The surface covered by this binder was a largely hydrophobic stretch of the target's N-terminal helix, together with a neighboring patch formed by a loop and another helix. The target was a bacterial phospholipid/glycerol acyltransferase domain-containing protein, and the binder was a three-helix minibinder of 78 residues.

Target sequence: MTDIRAKILYGVSVPMIKAFSGTMLDMDVDRKNPLPEGAKIIAPNHPSMIDPFIMASILGHRSYILITDVMFHVPIIGAYLRRLGHIPVAPGRGQTAIACAMEHLQAGHTVMIFPEGANSPRNGGFAKERTGVARMAIASGAPVIPTGIFLQRDRLQTLKSVVSGKTQYSNWYLRGPYAITMGPPMEFGGEVEDHDHVKDTAHQIMLKIMCLAAESQQRWYRNNPPLTGELEVP

Starting binder: SMAIMIGGFQQGFKFVLDMIEYFEKKNDSEDDKKDLKILYKIEKLFLKAGKKLKKVKNIKQLMKELGKFMKKVLLLDN

The two are predicted to dock like this:
């Protein structure tokens, strides 16, 4: 499952991602609790294409991330994602990705999933959550670590590219504030066959993510007040 | 800053050197010998990139050289 090239790529790439974020981004990370040992599900909102990379760099150990299959076809990035064992999610094949993630959870690994299933709307707010995070949590019993990311949406750069013969639009974030709040673990029981329970679980997780993203935003501006000349005080 | 970026590169290099030391001491199997060959190739890539990083004058040049280095690591064959 894991080869030496994966270990090398992880050990080399994390310091380089941290160097990027330390140089180009104004990072601000708050963890409410130590991450639990063993299997766990990290569930952040998803405002930009860099989110999986930044999140992976701050965990301190390997994680296995559900990522749109389009990214696996991007030159260089796709090879990186494949060699690290991240989980591609193709249209109509979400159950295959969830099954792969469940194998990782049974092995005691950290899985990361973005409940929005796509980037957050470019101009603010959140997309409607999908149920995959809830199905994994209920089926595995693994704790969910809801995570709220704040970045300045007006700094997003939309790139147009052709991937596998199809035009793709992606929102990248290369400079500016990047604040993260990792919330307390959430645990869920019940049955995955109870569809109302699954939907409610996904919604509870998403509500917490939204609160944590707001907390990240508030903390950023509290710690980085406007410069002189931006506001006049009578 | 450029110093933080160079520090990240140096930490990656140290990781590779530590792995080389581990596998040189272990060296129990043909798989261990294959792993060492890969590690030595990556060590050479680090040394080449390190020489170029000493010559960069701004962050744009630094990012370009780091990008070239990472591409070579990713495309390294077995």
């Amino acid at each position: 499952m894991t080869d030496i090239r994966a270990k090398i790529l992880y050990g080399v790439s994390v310091p380089m991602i941290k160097a990027f974020s330390g140089t180009m981004l104004d990072m601000d990370v708050d963890r409410k609790n130590p991450l639990p040992e063993g299997a766990k599900i990290i569930a952040p909102n998803h405002p930009s294409m860099i989110d999986p990379f930044i999140m992976a760099s701050i965990l301190g150990h390997r994680s296995y991330i559900l990522i749109t299959d389009v990214m696996f076809h991007v030159p260089i990035i796709g090879a990186y994602l494949r060699r690290l064992g991240h989980i591609p999610v193709a249209p109509g094949r979400g159950q295959t990705a969830i099954a792969c993630a469940m194998e990782h959870l049974q092995a005691g690994h950290t899985v990361m999933i973005f409940p929005e299933g796509a980037n957050s709307p470019r101009n603010g707010g959140f997309a409607k959550e999908r149920t995959g995070v809830a199905r994994m949590a209920i089926a595995s019993g693994a704790p969910v670590i809801p995570t709220g990311i704040f970045l300045q949406r007006d700094r997003l750069q939309t790139l147009k590219s052709v991937v596998s013969g199809k035009t793709q639009y992606s929102n990248w974030y290369l400079r500016g504030p990047y604040a993260i709040t990792m919330g307390p673990p959430m645990e869920f029981g019940g049955e995955v066959e109870d569809h109302d329970h699954v939907k409610d679980t996904a919604h509870q997780i998403m509500l917490k993510i939204m609160c944590l993203a707001a907390e990240s935003q508030q903390r950023w501006y509290r710690n980085n007040p406007p410069l002189t000349g931006e506001l006049e005080v009578p | 800053s450029m110093a933080i970026m160079i520090g990240g590169f140096q930490q990656g290099f140290k990781f590779v050197l530590d792995m080389i030391e581990y596998f040189e001491k272990k060296n129990d199997s043909e798989d261990d010998k294959k792993d060492l060959k890969i590690l030595y190739k990556i060590e050479k890539l680090f040394l080449k990139a390190g020489k170029k990083l000493k010559k960069v004058k701004n962050i744009k040049q630094l990012m370009k050289e780091l990008g070239k280095f990472m591409k070579k690591v990713l495309l390294l064959d077995n």

The binder's first helix ran along the target from Ile4 to Thr23. Its second helix met target Ile4, Arg5, Ile8 and Val12, and its third reached from target Leu9, Val12 and Met16 across to Ile76, Ala79 and Tyr80. All structures and binding outcomes here were computational estimates, and none was measured. Each mutant was compared with the reference, meaning the best design up to that point, initially the starting binder.

## Mutant 1: position 1

Changing serine 1 to aspartate left computed binding about the same. In the binder's N-terminal loop, Ser1 had hydrogen bonded through its backbone to target Thr23. Aspartate only grazed that residue, while binder Met5 picked up target Phe20, which may have offset the loss.

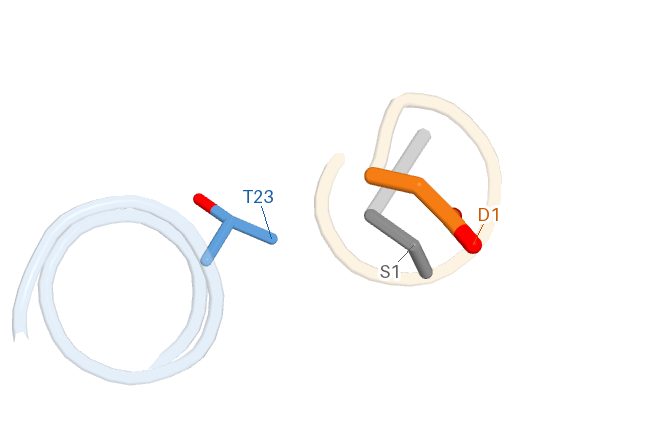
Serine 1 to aspartate beside target Thr23, with the old side chain gray, the new one orange and the target blue. In every panel, a dashed line is a polar contact in that particular model; only those that persist from model to model count as bonds in the text.

## Mutant 2: position 63

Methionine 63 to isoleucine was predicted to be harmless, without displacing the reference. Neither side chain kept a steady hold on the target from this spot in the third helix, so exchanging hydrophobic residues probably mattered little to the interface.

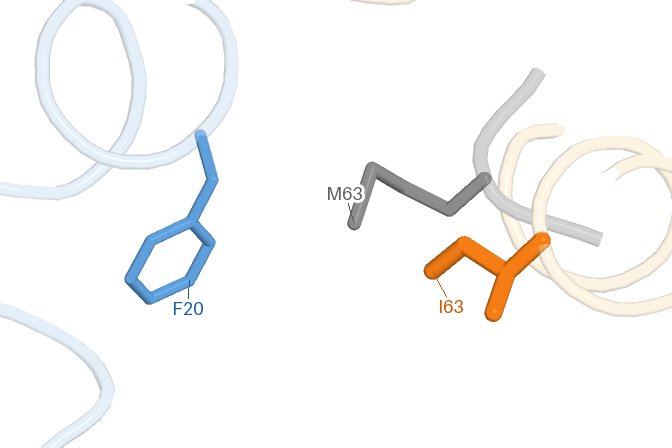
Methionine 63 to isoleucine, shown with target Phe20.

## Mutant 3: position 1

With serine 1 changed to arginine, predicted affinity hardly moved. Arginine rested against target Thr23 in place of the backbone hydrogen bond. Both charges had now been tolerated here, suggesting little electrostatic preference, and serine stayed.

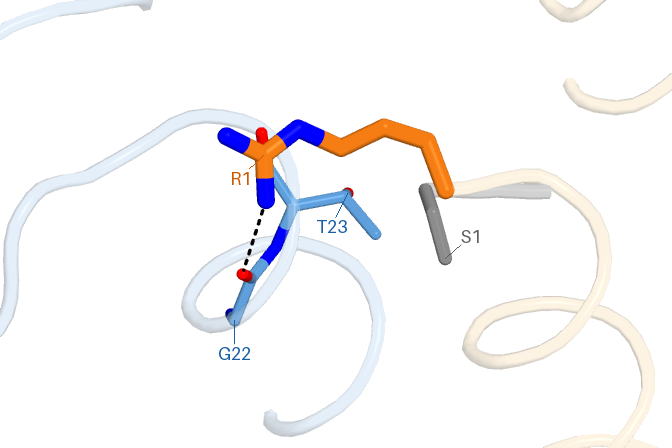
Serine 1 to arginine, with target Gly22 and Thr23.

## Mutant 4: position 4

Isoleucine 4 to valine performed on a par with the reference in silico and was not kept. Both residues leaned on target Ala19 from the first helix. Valine is similarly branched but one carbon smaller, and that carbon appeared dispensable.

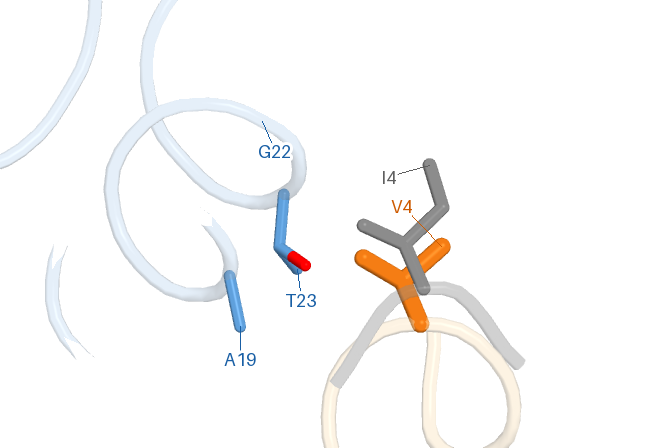
Isoleucine 4 to valine, with target Ala19, Gly22 and Thr23.

## Mutant 5: position 39

Changing leucine 39 to tryptophan was predicted to impair binding. Leu39, in the second helix, had sat against target Ile8. The mutant could not be placed reliably on the target, so its contacts were unknown, and crowding by the bulky indole ring was only a plausible guess.

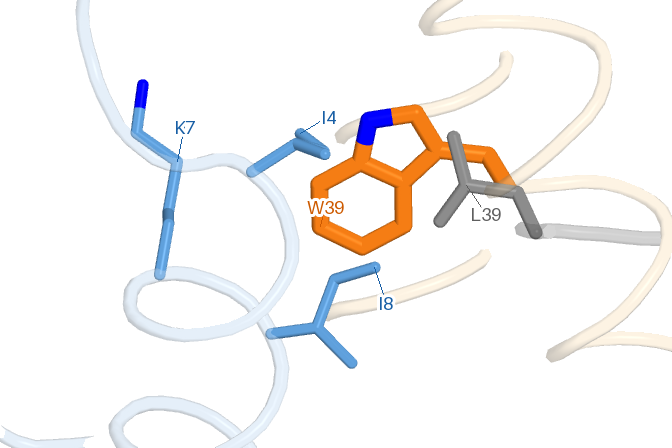
Leucine 39 to tryptophan, with target Ile4, Lys7 and Ile8.

## Mutant 6: position 74

Predicted affinity rose sharply when leucine 74 was changed to isoleucine, and this mutant became the reference. From the third helix, leucine had touched target Leu9, Ile76, Ala79 and Tyr80. Isoleucine kept all but Ile76 and added a backbone hydrogen bond to target Arg83. Binder Leu75 took up the Ile76 contact and binder Met70 reached target Ser13, although binder Asn78 lost its hydrogen bond to target Arg5.

Since leucine and isoleucine are isomers, shape was the likely cause. Branching closer to the backbone may have seated this end of the helix better.

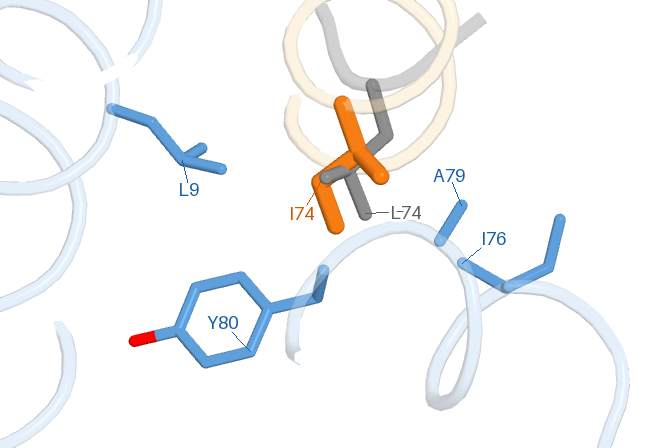
Leucine 74 to isoleucine among target Leu9, Ile76, Ala79 and Tyr80.

## Mutant 7: position 9

Phenylalanine 9 to isoleucine underperformed the new reference in silico by a wide margin. This first-helix ring had only brushed target Met16, and isoleucine made no lasting contact. Binder Ile4 lost target Ala19, while binder Met5 and Phe15 gained target Thr23 and Ile8, respectively. These shifts did not explain so large a drop, though the ring may have supported the binder's own fold.

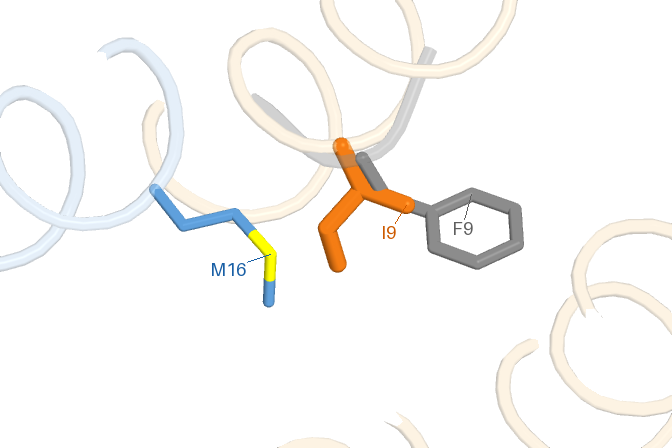
Phenylalanine 9 to isoleucine, shown with target Met16.

## Mutant 8: position 1

Computed binding went down on changing serine 1 to leucine. Serine only skimmed target Thr23 in this reference, whereas the mutant set both Leu1 and binder Ile4 against it. The added contact did not account for the decline. Given the earlier aspartate and arginine results, this terminus perhaps suited polar residues better.

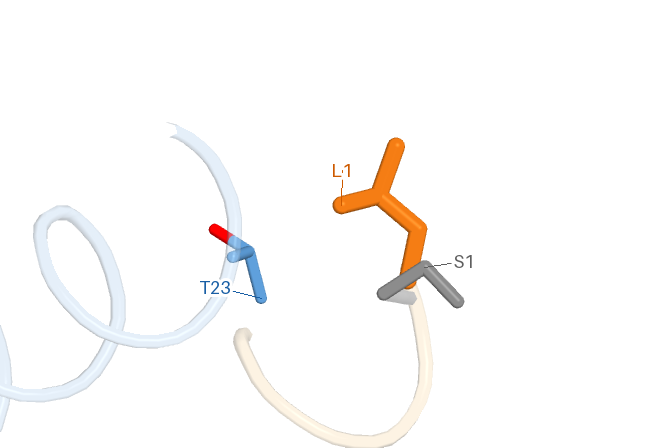
Serine 1 to leucine beside target Thr23.

## Mutant 9: position 38

Isoleucine 38 to glutamate made no appreciable difference to predicted affinity, so the reference stood. In the second helix, isoleucine had lain against target Arg5. Glutamate formed a salt bridge with it and also touched target Ile4, while binder Ile74 traded target Leu9 for Ile76. The ion pair may have merely repaid the cost of stripping water from the charges.

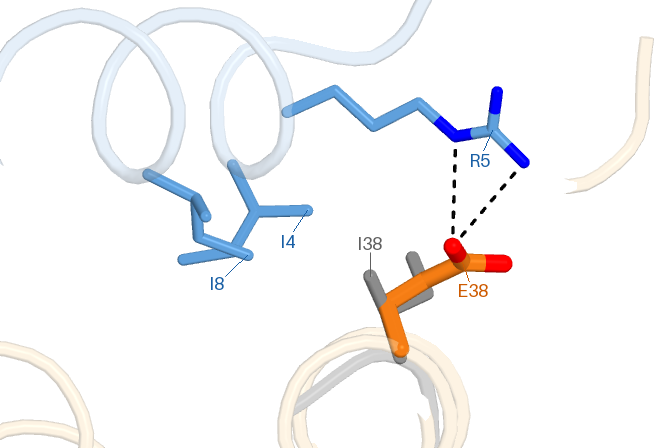
Isoleucine 38 to glutamate, with target Ile4, Arg5 and Ile8.

## Mutant 10: position 77

Aspartate 77 to tyrosine was predicted to be harmful. At the end of the third helix, aspartate had formed a salt bridge with target Arg5, whereas tyrosine simply lay against it. Contacts gained elsewhere, with target Ile8, Thr23 and Ile76, apparently did not compensate for the missing charge pair.

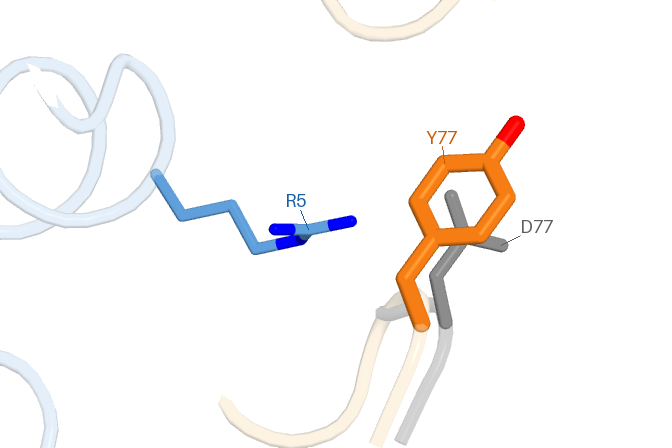
Aspartate 77 to tyrosine beside target Arg5.

## Mutant 11: position 75

Changing leucine 75 to proline sent computed binding steeply down. Leucine's contact with target Ile76 disappeared, as did that of binder Met70 with target Ser13. Binder Met19 gained target Ile8, and binder Asp77 paired with target Arg83. Proline lacks the amide hydrogen used in helical hydrogen bonding, so it probably distorted the third helix besides removing a hydrophobic contact.

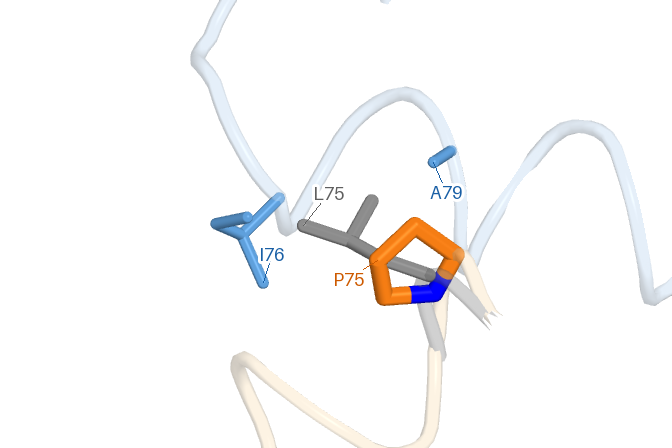
Leucine 75 to proline, with target Ile76 and Ala79.

## Mutant 12: position 12

Glycine 12 to tyrosine was predicted to impair binding severely. Glycine had sat in the first helix, lightly touching target Gly11, Val12 and Pro15. Tyrosine pressed on Gly11 and the binder shifted, pulling its Ile4, Gln11 and Phe15 off target Ala19, Pro15 and Gly11, respectively, while new contacts formed with target Ile8 and Met16. The helices seemed to approach too closely here to accommodate a ring.

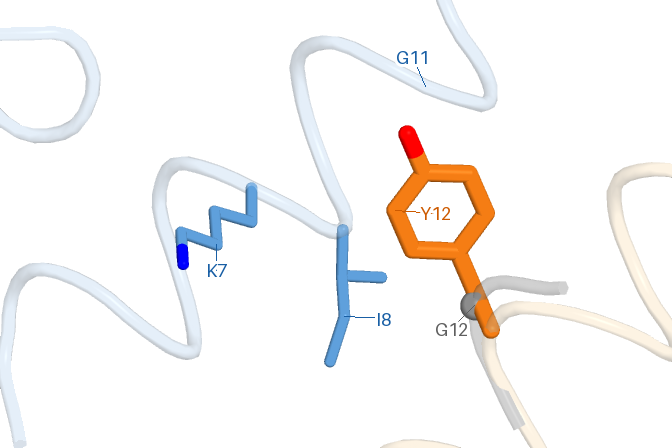
Glycine 12 to tyrosine, with target Lys7, Ile8 and Gly11 and the old binder overlaid on the new pose.

## Mutant 13: position 77

Aspartate 77 to leucine outperformed the reference in silico and was carried forward alongside Ile74. The salt bridge to target Arg5 gave way to packing against target Arg5, Ile8 and Leu9, plus a backbone hydrogen bond to target Arg83. Binder Ile74 gave up its own links to Leu9 and Arg83. Farther away, binder Met5, Met19 and Met63 gained target Thr23, Ile8 and Phe20, respectively.

Leucine seemed to reach a hydrophobic patch that tyrosine had missed, which could explain why losing the charge paid off this time.

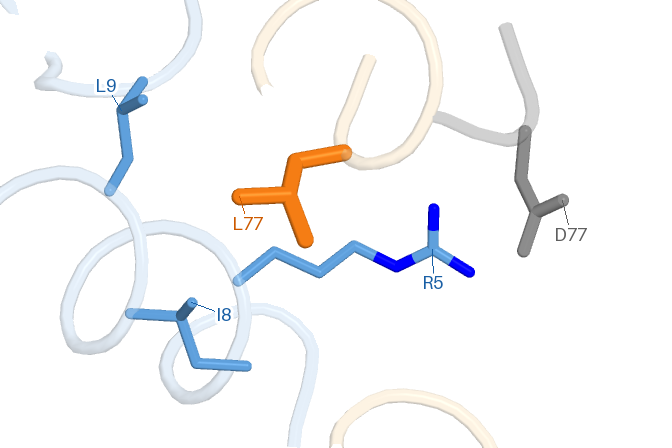
Aspartate 77 to leucine, with target Arg5, Ile8 and Leu9 and the old binder overlaid on the new pose.

## Mutant 14: position 77

Predicted affinity fell when leucine 77 was changed to glutamate. Glutamate scarcely reached target Arg5 and lost leucine's interactions with target Ile8, Leu9 and Arg83, while binder Met63 left target Phe20. Restoring a negative charge did not restore aspartate's salt bridge, and the result supported a preference for aliphatic packing here.

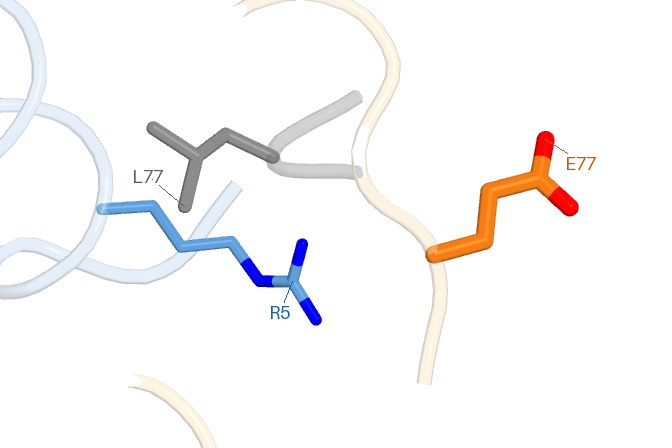
Leucine 77 to glutamate, with target Arg5 and the old binder overlaid on the new pose.

## Mutant 15: position 15

Computed binding went up with phenylalanine 15 changed to asparagine, making this mutant the reference. The first-helix ring had covered target Lys7, Ile8 and Gly11. Asparagine stayed against Gly11 and hydrogen bonded to its backbone. Meanwhile, binder Phe69 gained target Val12, and binder Met19 lost target Ile4.

Glycine leaves the main chain unusually accessible, so a small amide may have matched this part of the target better than a large ring.

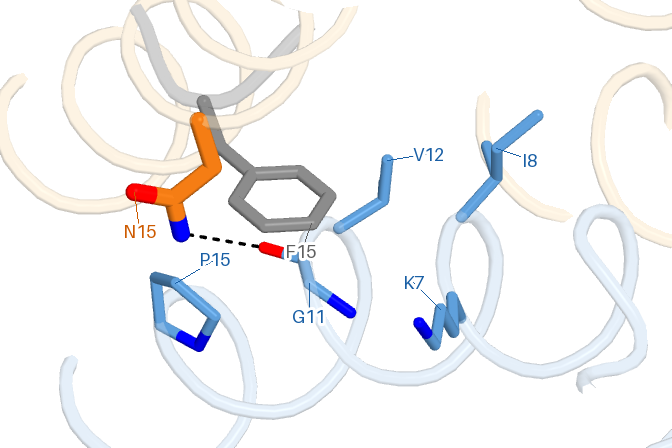
Phenylalanine 15 to asparagine, with target Lys7, Ile8, Gly11, Val12 and Pro15.

## Mutant 16: position 71

Lysine 71 to isoleucine was predicted to be neutral, and lysine was retained. Both residues contacted target Ile76 from the third helix. The hydrocarbon portion of lysine presumably already supplied what that contact needed.

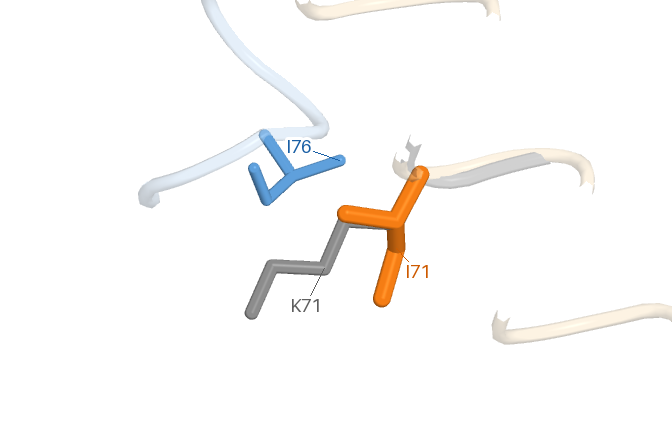
Lysine 71 to isoleucine beside target Ile76.

## Mutant 17: position 39

The change of leucine 39 to proline underperformed in silico. Proline preserved the contact with target Ile8, and binder Met19 gained target Lys7, so the contacts offered no explanation. Strain in the second helix was a likely cause. Together with the tryptophan result, this suggested a need for a medium-sized, helix-friendly residue.

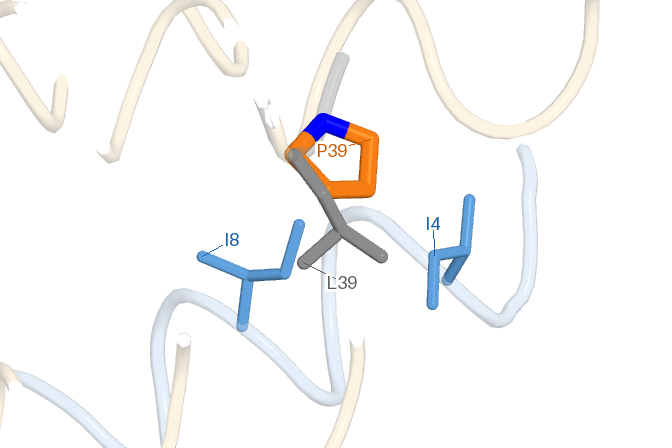
Leucine 39 to proline, with target Ile4 and Ile8.

## The overall best design

Mutant 15 ranked highest, with predicted binding far above that of the start. It combined leucine 74 to isoleucine, aspartate 77 to leucine and phenylalanine 15 to asparagine, and its interface was modelled with confidence.

Final binder: SMAIMIGGFQQGFKNVLDMIEYFEKKNDSEDDKKDLKILYKIEKLFLKAGKKLKKVKNIKQLMKELGKFMKKVILLLN

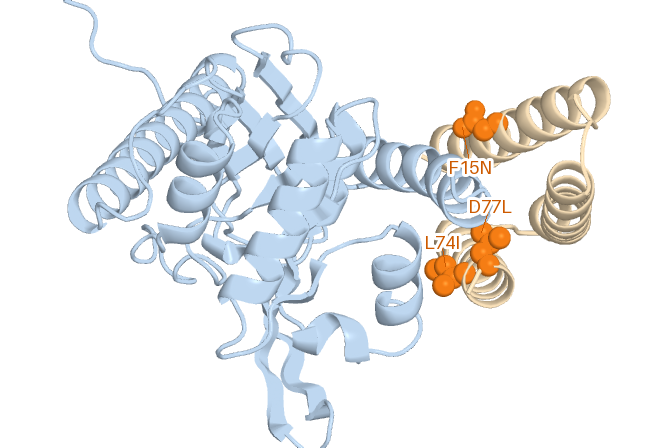
The whole final complex, with the target pale blue, the binder pale orange and side chains differing from the start as orange spheres.

## What this target wanted from a binder

The predictions favored well-fitted aliphatic side chains at the end of the binder's third helix. In the final model, Ile74 met target Ile76, Ala79 and Tyr80, Leu75 met target Ile76, and Leu77 met target Arg5, Ile8 and Leu9 while hydrogen bonding through its backbone to Arg83. Binder Leu39 and Ile42 covered target Ile8, and binder Phe46, Leu66, Phe69 and Met70 covered the patch at target Val12 and Met16, although of this supporting group only Leu39 was varied.

Opposite target Gly11, the predictions favored small residues, with glycine at binder position 12 and a hydrogen-bonding asparagine at 15. They also favored keeping binder Phe9 despite its marginal target contact. Binder positions 4, 38, 63 and 71 tolerated the changes tried, and position 1 accepted either charge. The binder changes predicted to be worth avoiding were proline at helical positions 39 and 75, large aromatics at 12 and 39, isoleucine at 9, leucine at 1, and tyrosine or glutamate at 77.